How can a small helical protein grip a surface that is largely at home in water? That is the problem posed by the DUF6908 domain-containing protein from Halobacteria. Its binding site is a set of strands and loops in which many acidic side chains surround a few tyrosines and leucines, and a binder must pay for any water it strips from those charges.

Target sequence: MVKFRNIITSIVSQHGESIDSEFYLDIESDSDEIMDLSIERHGDELTICQYYLQRGDLMRDPEIRFRVESDGEWTPIAYRIDALNAYEYSTEGLDIDDVLETWAENLRSQGFLDS

Starting minibinder, 74 residues: KSPEEMLKILREFVAKNPEYRYKFQIFKWALRMRTKILEKAEKGEATEEEIEEYALALERYADAIREMREIALQ

Predicted structure:
Amino acid sequence: MVKFRNIITSIVSQHGESIDSEFYLDIESDSDEIMDLSIERHGDELTICQYYLQRGDLMRDPEIRFRVESDGEWTPIAYRIDALNAYEYSTEGLDIDDVLETWAENLRSQGFLDS
Amino acid sequence: KSPEEMLKILREFVAKNPEYRYKFQIFKWALRMRTKILEKAEKGEATEEEIEEYALALERYADAIREMREIALQ
Repeated sequence: MVKFRNIITSIVSQHGESIDSEFYLDIESDSDEIMDLSIERHGDELTICQYYLQRGDLMRDPEIRFRVESDGEWTPIAYRIDALNAYEYSTEGLDIDDVLETWAENLRSQGFLDS
Repeated sequence: KSPEEMLKILREFVAKNPEYRYKFQIFKWALRMRTKILEKAEKGEATEEEIEEYALALERYADAIREMREIALQ
């Protein structure tokens, strides 16, 4: 979680926004192999999504919504992957730290964060 | 309006209307694919399969694309 939170916060800052403010970022990739990234903050909800095209169908892989708690922790409450027809939701939080660790590594290797 | 101008307008719209973010991504994809297909066709490199897949996707998403274009052109 900490690695993912740090990477997203840095990406948002690079694009001139603050993680704690209202914003919508649509970050395009230059490569057919690298998927566009959207990051948006509305109230205490933060939604992060990557999109790809599969034979003319636009797919979310993944879309994750967080509730940002008053202490600054991010609680993942919704998780969607269109290709798997998977959707999970829990106001109590989802146990997806392994997904977030992998996604943080992928975002760095895909070039969304200047190193 | 250029594609870049339309996308800028739509990003500002989606920032205020988050329920449209998926339709916006569809519209952006449609513009990107149109550009790619036109470039390939100009070079004689577009296959019938690529053209047909693009046309089917446009038909599938026609309403979303029309809606987003109308918003961008207001």

All structures and outcomes here come from computational prediction, and no binding has been measured. Every substitution is in the binder, and each mutant is built from and compared with the reference, meaning the best design so far. At first, that is the starting minibinder.

Q: Phe24, in the binder's second helix, rests against target Tyr24 and Asp26. Is the binder predicted to bind better with F24I?

A: No, far worse, and the reference stays. The mutant cannot be placed reliably on the target. A flat ring probably covers this stretch of strand in a way that the shorter, branched isoleucine cannot, although both are hydrophobic.

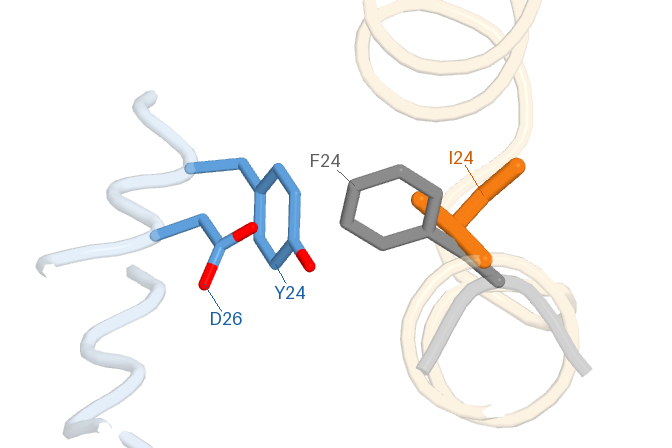
F24I is shown with the old side chain in gray, the new one in orange, and target Tyr24 and Asp26 in blue. Each close-up shows one of several predicted models, with close polar atoms joined by dashes; the text goes by what most predictions agree on, which may be fewer bonds.

Q: Binder Pro18, early in helix 2, lies against target His42. What is the predicted binding consequence of P18D?

A: Decline. The drop is large, leaving no dependable binding geometry, and proline is retained. Aspartate gives up a rigid nonpolar ring and brings negative charge toward an acidic surface; either change could be responsible.

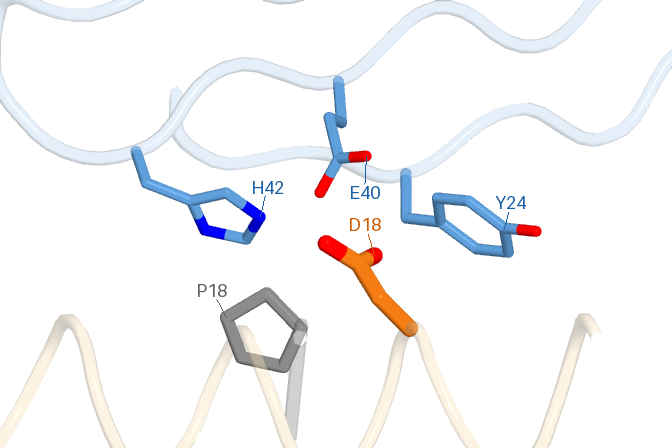
P18D is overlaid on the reference pose beside target Tyr24, Glu40 and His42.

Q: Binder Phe24 touches target Tyr24 and Asp26. Binder Lys28, a turn along helix 2, lies against target Asp26 and Glu28 and forms salt bridges to Asp26 and Asp36, while binder Ala57 in helix 3 meets target Gly56. Does F24I+K28H+A57T weaken predicted binding?

A: Yes, severely, and none of the substitutions is kept. The modelled complex is too uncertain to interpret. F24I is very damaging alone and could account for this, so little can be concluded about its companions.

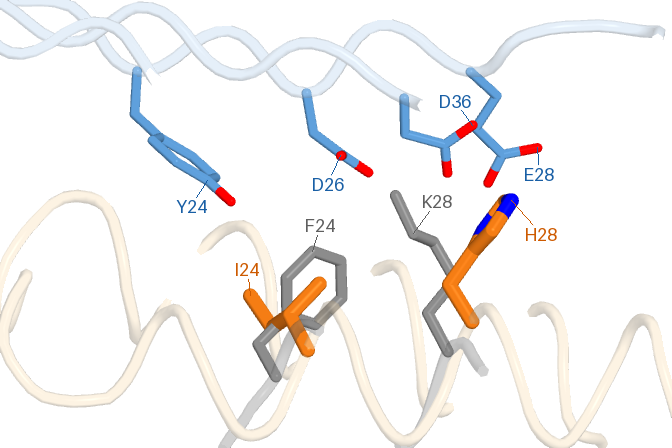
K28H and F24I are superimposed on the reference pose with target Tyr24, Asp26, Glu28 and Asp36.

Q: Binder Lys28 sits among target Asp26, Glu28 and Asp36. Could you say whether K28Y improves the predicted affinity?

A: No, predicted affinity drops, so lysine stays. No trustworthy pose emerges. The likely cost is the loss of a positive charge amid clustered carboxylates, which a bulky, neutral tyrosine cannot offset.

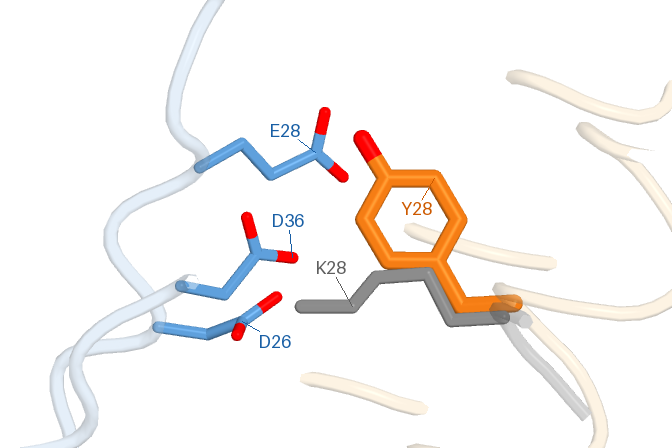
K28Y is laid onto the reference pose near target Asp26, Glu28 and Asp36.

Q: Leu7, in binder helix 1, only grazes target Glu28. Is binding expected to be better with L7M?

A: No, about the same, and the reference is unchanged. Methionine merely brushes target Asp26 and Glu28. Exchanging similar nonpolar side chains at the rim of the interface apparently matters little.

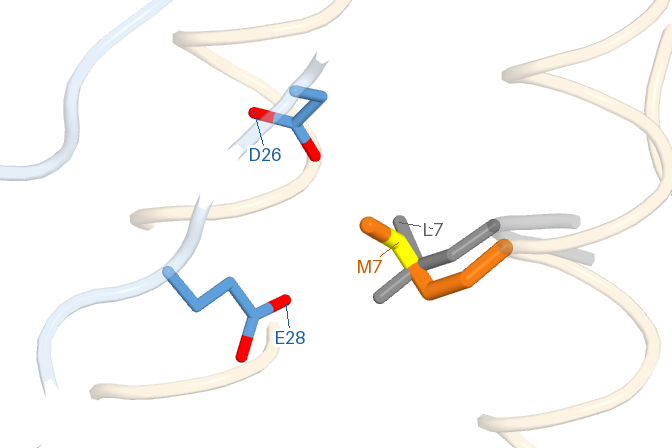
L7M appears with target Asp26 and Glu28.

Q: Binder Arg11 in helix 1 pairs with target Asp26 and Glu28. In helix 2, binder Trp29 covers target Leu53 and Gly56, and binder Arg32 pairs with target Asp36. What verdict describes the computed effect of R11S+W29E+R32K on binding?

A: Decline. The mutant has no well-defined placement and is set aside. Removing a positive charge and putting an acid in place of an aromatic ring both seem ill suited to this surface, but their effects cannot be separated.

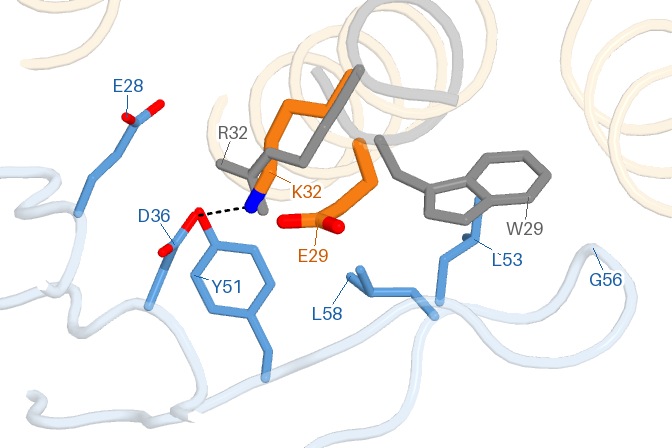
W29E and R32K are drawn with target residues including Asp36, Leu53 and Gly56.

Q: Binder Trp29 leans on target Leu53 and Gly56. Does W29N weaken the modelled binding?

A: Yes, by a wide margin, and the reference holds. Where this mutant would sit is uncertain. Small, polar asparagine presumably cannot supply the nonpolar surface that the patch around target Leu53 calls for.

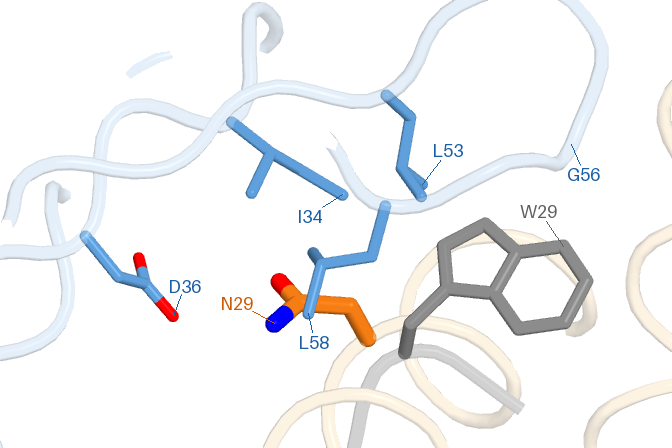
W29N is shown among target Ile34, Asp36, Leu53, Gly56 and Leu58.

Q: Binder Arg11 forms salt bridges with target Asp26 and Glu28, as binder Arg60 in helix 3 does with target Asp57. Binder Tyr22 in helix 2 touches target Leu58 and Arg60 and hydrogen-bonds to that leucine's backbone. Would you expect R11D+Y22F+R60Y to improve affinity?

A: No, predicted affinity falls steeply, and the mutant is dropped. It yields no reliable complex. Charge reversal at binder position 11 probably repels the target's acids, though the missing tyrosine hydroxyl and the lost charge at binder position 60 may contribute.

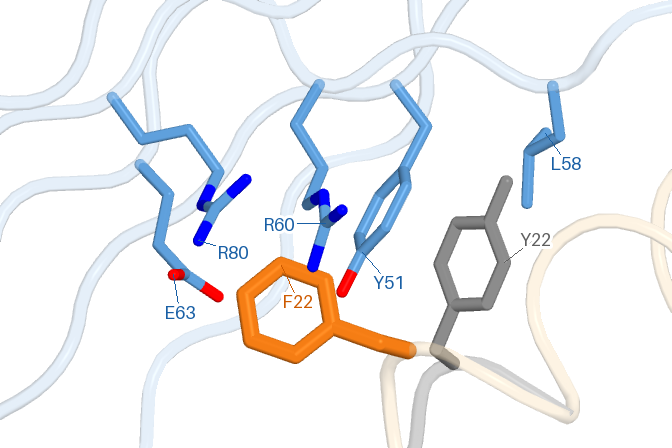
Y22F is overlaid on the reference pose near target Tyr51, Leu58 and Arg60.

Q: Met33, in binder helix 2, contacts target Leu53. Does M33Y give better predicted binding?

A: No, much the same, and methionine remains. Tyrosine finds no consistent partner, and elsewhere binder Arg21 loses its salt bridge to target Glu63. Neither that bridge nor the methionine contact seems essential.

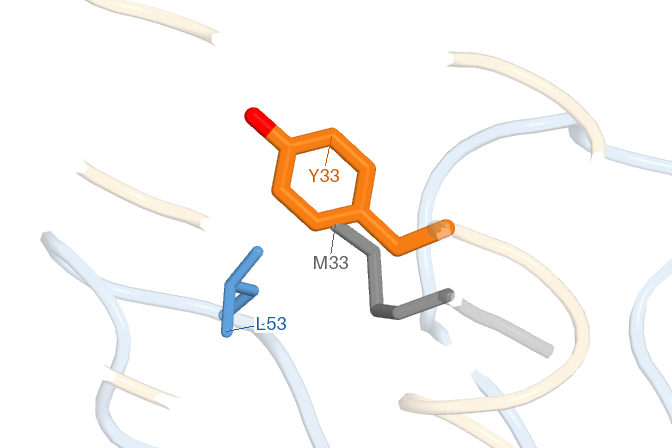
M33Y is shown next to target Leu53.

Q: Tyr61, in binder helix 3, hydrogen-bonds to the backbone of target Leu58. What does Y61P do to predicted binding?

A: Decline. It is a large one, with no credible pose, so tyrosine stays. Proline cannot make that hydrogen bond and also lacks the backbone NH that sustains a helix, so the damage may involve the fold as well as the contact.

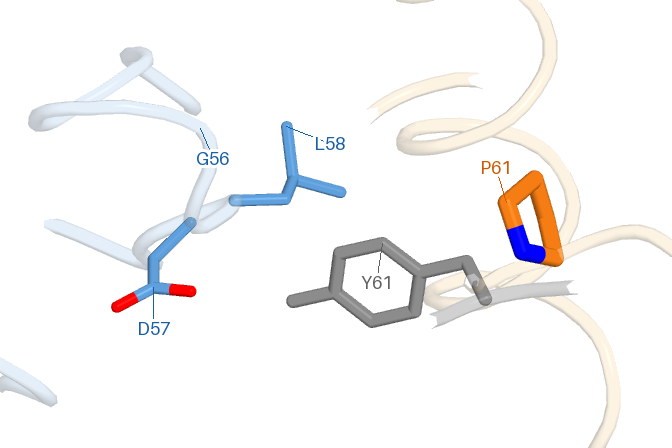
Y61P is superimposed on the reference pose with target Gly56, Asp57 and Leu58.

Q: Arg21, in binder helix 2, lies along target Glu40 and forms salt bridges with it and Glu63. Is R21Q predicted to weaken binding?

A: No, it strengthens predicted binding, and this mutant becomes the reference. Glutamine rests against target Tyr24 and hydrogen-bonds to it and Ser38, while binder Tyr61 gains a hydrogen bond to target Asp57. Exposed salt bridges often yield little net energy because water competes for the charges, so well-placed neutral bonds may serve better in this setting.

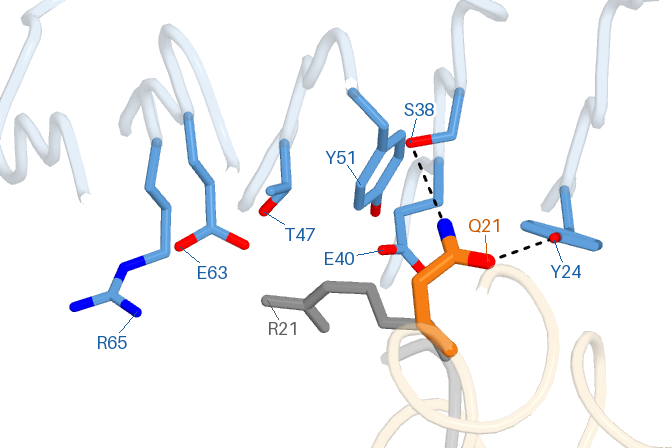
R21Q appears with target residues including Tyr24, Ser38, Glu40 and Glu63.

Q: In this reference, binder Trp29 rests on target Leu53. Can you tell whether W29F improves the computed affinity?

A: Yes, computed affinity improves greatly, and W29F joins R21Q in the reference. Phenylalanine contacts target Asp36, Tyr51, Leu53 and Leu58. The smaller ring seems to settle among these strand residues more snugly than tryptophan does, while preserving the nonpolar face that asparagine lacks.

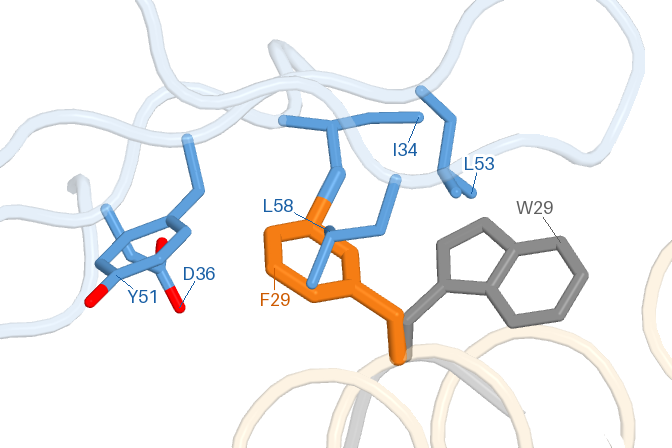
W29F is drawn with target Ile34, Asp36, Tyr51, Leu53 and Leu58.

Q: Binder Ala15 in helix 1 touches target Tyr24, binder Gln21 hydrogen-bonds to target Tyr24 and Ser38, and binder Ala57 meets target Gly56. Is the binder predicted to bind better with A15L+Q21R+A57M?

A: Yes, better, and this mutant, which retains Phe29, is the new reference. Binder Leu15 reaches target Phe23 as well as Tyr24, binder Met57 spans target Leu53 and Gly56, and the restored Arg21 pairs with target Glu40. Binder Phe24 and Gln25 also gain contacts with target Tyr24, and binder Glu53 hydrogen-bonds to the backbone of target Gly56. Since glutamine beats arginine when tested alone, the larger nonpolar side chains plausibly supply the gain, but neither is tested separately.

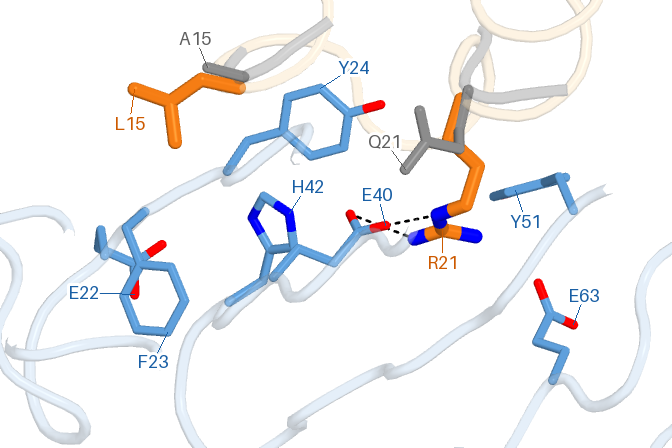
Q21R and A15L are shown with target residues including Phe23, Tyr24 and Glu40.

Q: Binder Tyr22 lies against target Leu58 and Arg60, with a hydrogen bond to the Leu58 backbone. Which word sums up the predicted binding consequence of Y22W?

A: None. Tyrosine stays in the reference. Tryptophan loses the hydrogen bond but keeps both neighbors and reaches target Tyr51. Binder Arg21 also shifts, trading close packing against target Glu40 for contacts with target Tyr24, Tyr51 and Glu63. The gains and losses may roughly cancel.

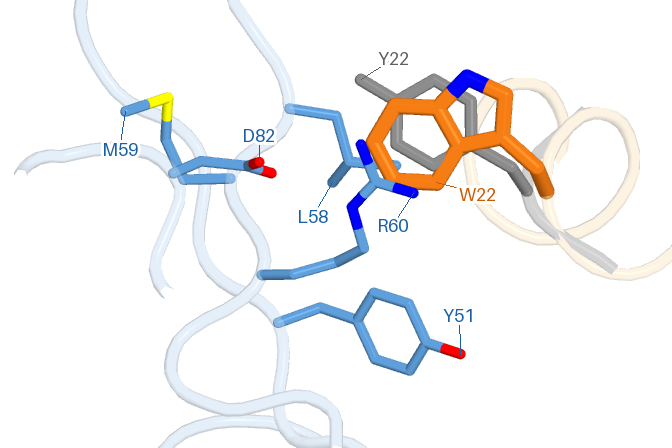
Y22W appears beside target residues including Tyr51, Leu58 and Arg60.

Q: Binder Arg60 lies against target Asp57 in a salt bridge. Does R60Q weaken predicted binding?

A: No, it looks unaffected in the prediction, and the reference keeps arginine. Glutamine hydrogen-bonds to the same aspartate, suggesting that a neutral polar partner is enough here.

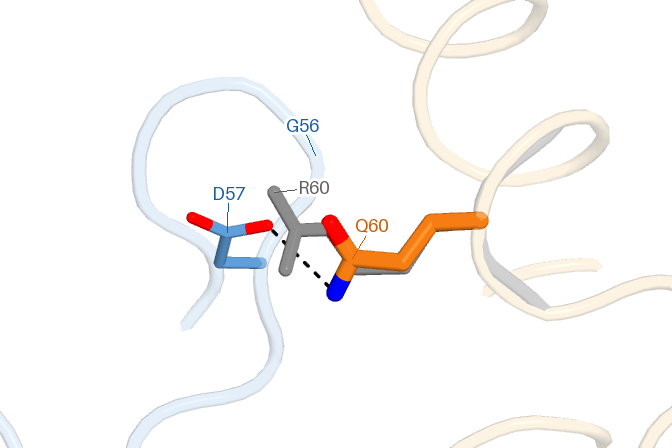
R60Q is shown with target Gly56 and Asp57.

Q: Binder Lys28 still touches target Asp26 and Glu28 and pairs its charge with target Asp26 and Asp36. Could you judge whether K28R improves the predicted affinity?

A: No, predicted affinity drops sharply, and lysine is kept. Arginine forms salt bridges with target Asp26, Glu28 and Asp36, so its own contacts do not explain the fall. Among other shifts, binder Arg11 loses its packing against target Asp26 and its bridge to Glu28. The broader guanidinium group may disturb a network that lysine's compact tip fits.

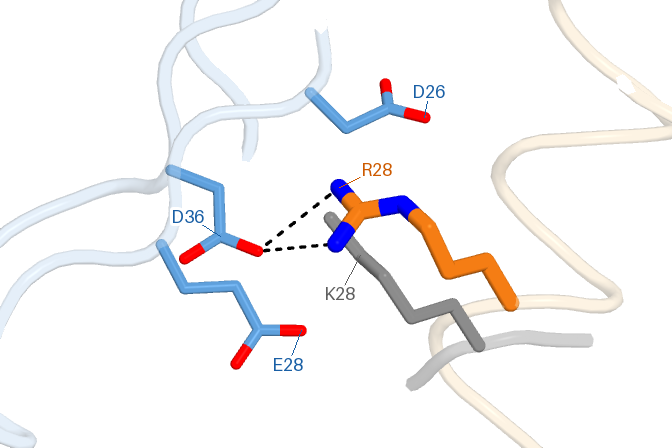
K28R is drawn among target Asp26, Glu28 and Asp36.

Q: Binder Phe29 nestles among target Asp36, Tyr51, Tyr52, Leu53 and Leu58. Binder Lys36 in helix 2 pairs with target Asp32, and binder Arg60 with target Asp57. Is modelled binding better with F29V+K36I+R60E?

A: No, worse, and the reference stands. Valine touches target Ile34, Leu53 and Leu58 but misses the tyrosines. Isoleucine meets target Asp32 without a salt bridge, and glutamate puts a negative charge beside target Asp57. Nearby polar contacts also rearrange. Reduced packing and poorer charge matching could both contribute, in unknown proportions.

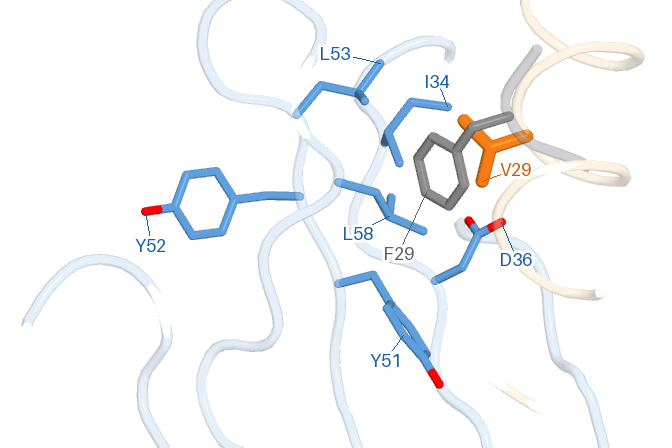
F29V appears with target Ile34, Asp36, Tyr51, Tyr52, Leu53 and Leu58.

Q: Binder Met57 covers target Leu53 and Gly56. What effect is M57I expected to have on binding?

A: None. Methionine is retained. Isoleucine reaches the same residues, although binder Met33 no longer rests against target Leu53, nor binder Tyr61 against target Asp57. Either nonpolar side chain appears adequate.

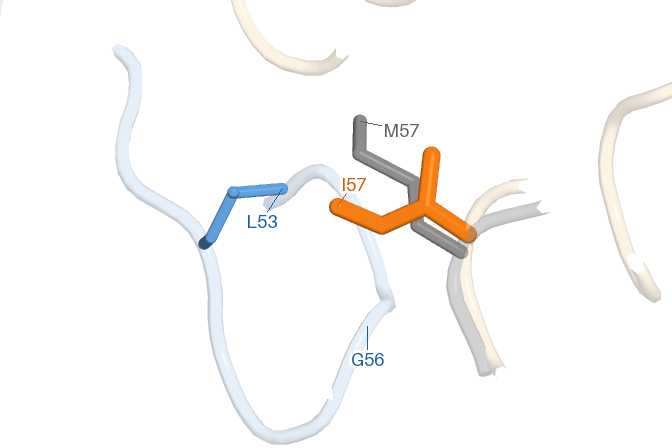
M57I is shown beside target Leu53 and Gly56.

The best design overall is the starting binder with A15L+W29F+A57M, position 21 having returned to arginine. It is predicted to bind far better than the start, and its interface is modelled with confidence.

Final sequence: KSPEEMLKILREFVLKNPEYRYKFQIFKFALRMRTKILEKAEKGEATEEEIEEYALMLERYADAIREMREIALQ

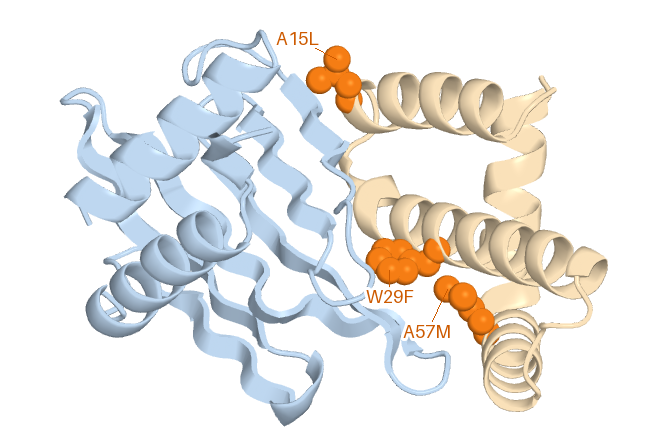
The whole final complex is shown with the target in pale blue, the binder in pale orange, and side chains that differ from the start as orange spheres.

The predictions favor a binder whose second helix lays well-fitted aromatic rings across the target's strands. Binder Phe29, against target Tyr51, Tyr52, Leu53 and Leu58, is the clearest single gain, and binder Phe24 does far better than isoleucine against target Tyr24. Larger nonpolar residues at binder positions 15 and 57 appear to extend this packing, although the evidence comes from a combined mutant. Binder Pro18 and Tyr61 are worth preserving, with the caveat that each faces only a drastic replacement.

Around that core, the predictions favor positive charges facing the target's acids, above all lysine at binder position 28, where even arginine fares badly. Binder Arg11, Arg32 and Lys36 complete the network, but their individual worth is untested. Binder positions 7, 22, 33 and 60 each tolerate an alternative, and glutamine can outperform arginine at 21. The changes to avoid are small or polar replacements for the central rings, proline within helix 3, and new acids facing this already acidic surface.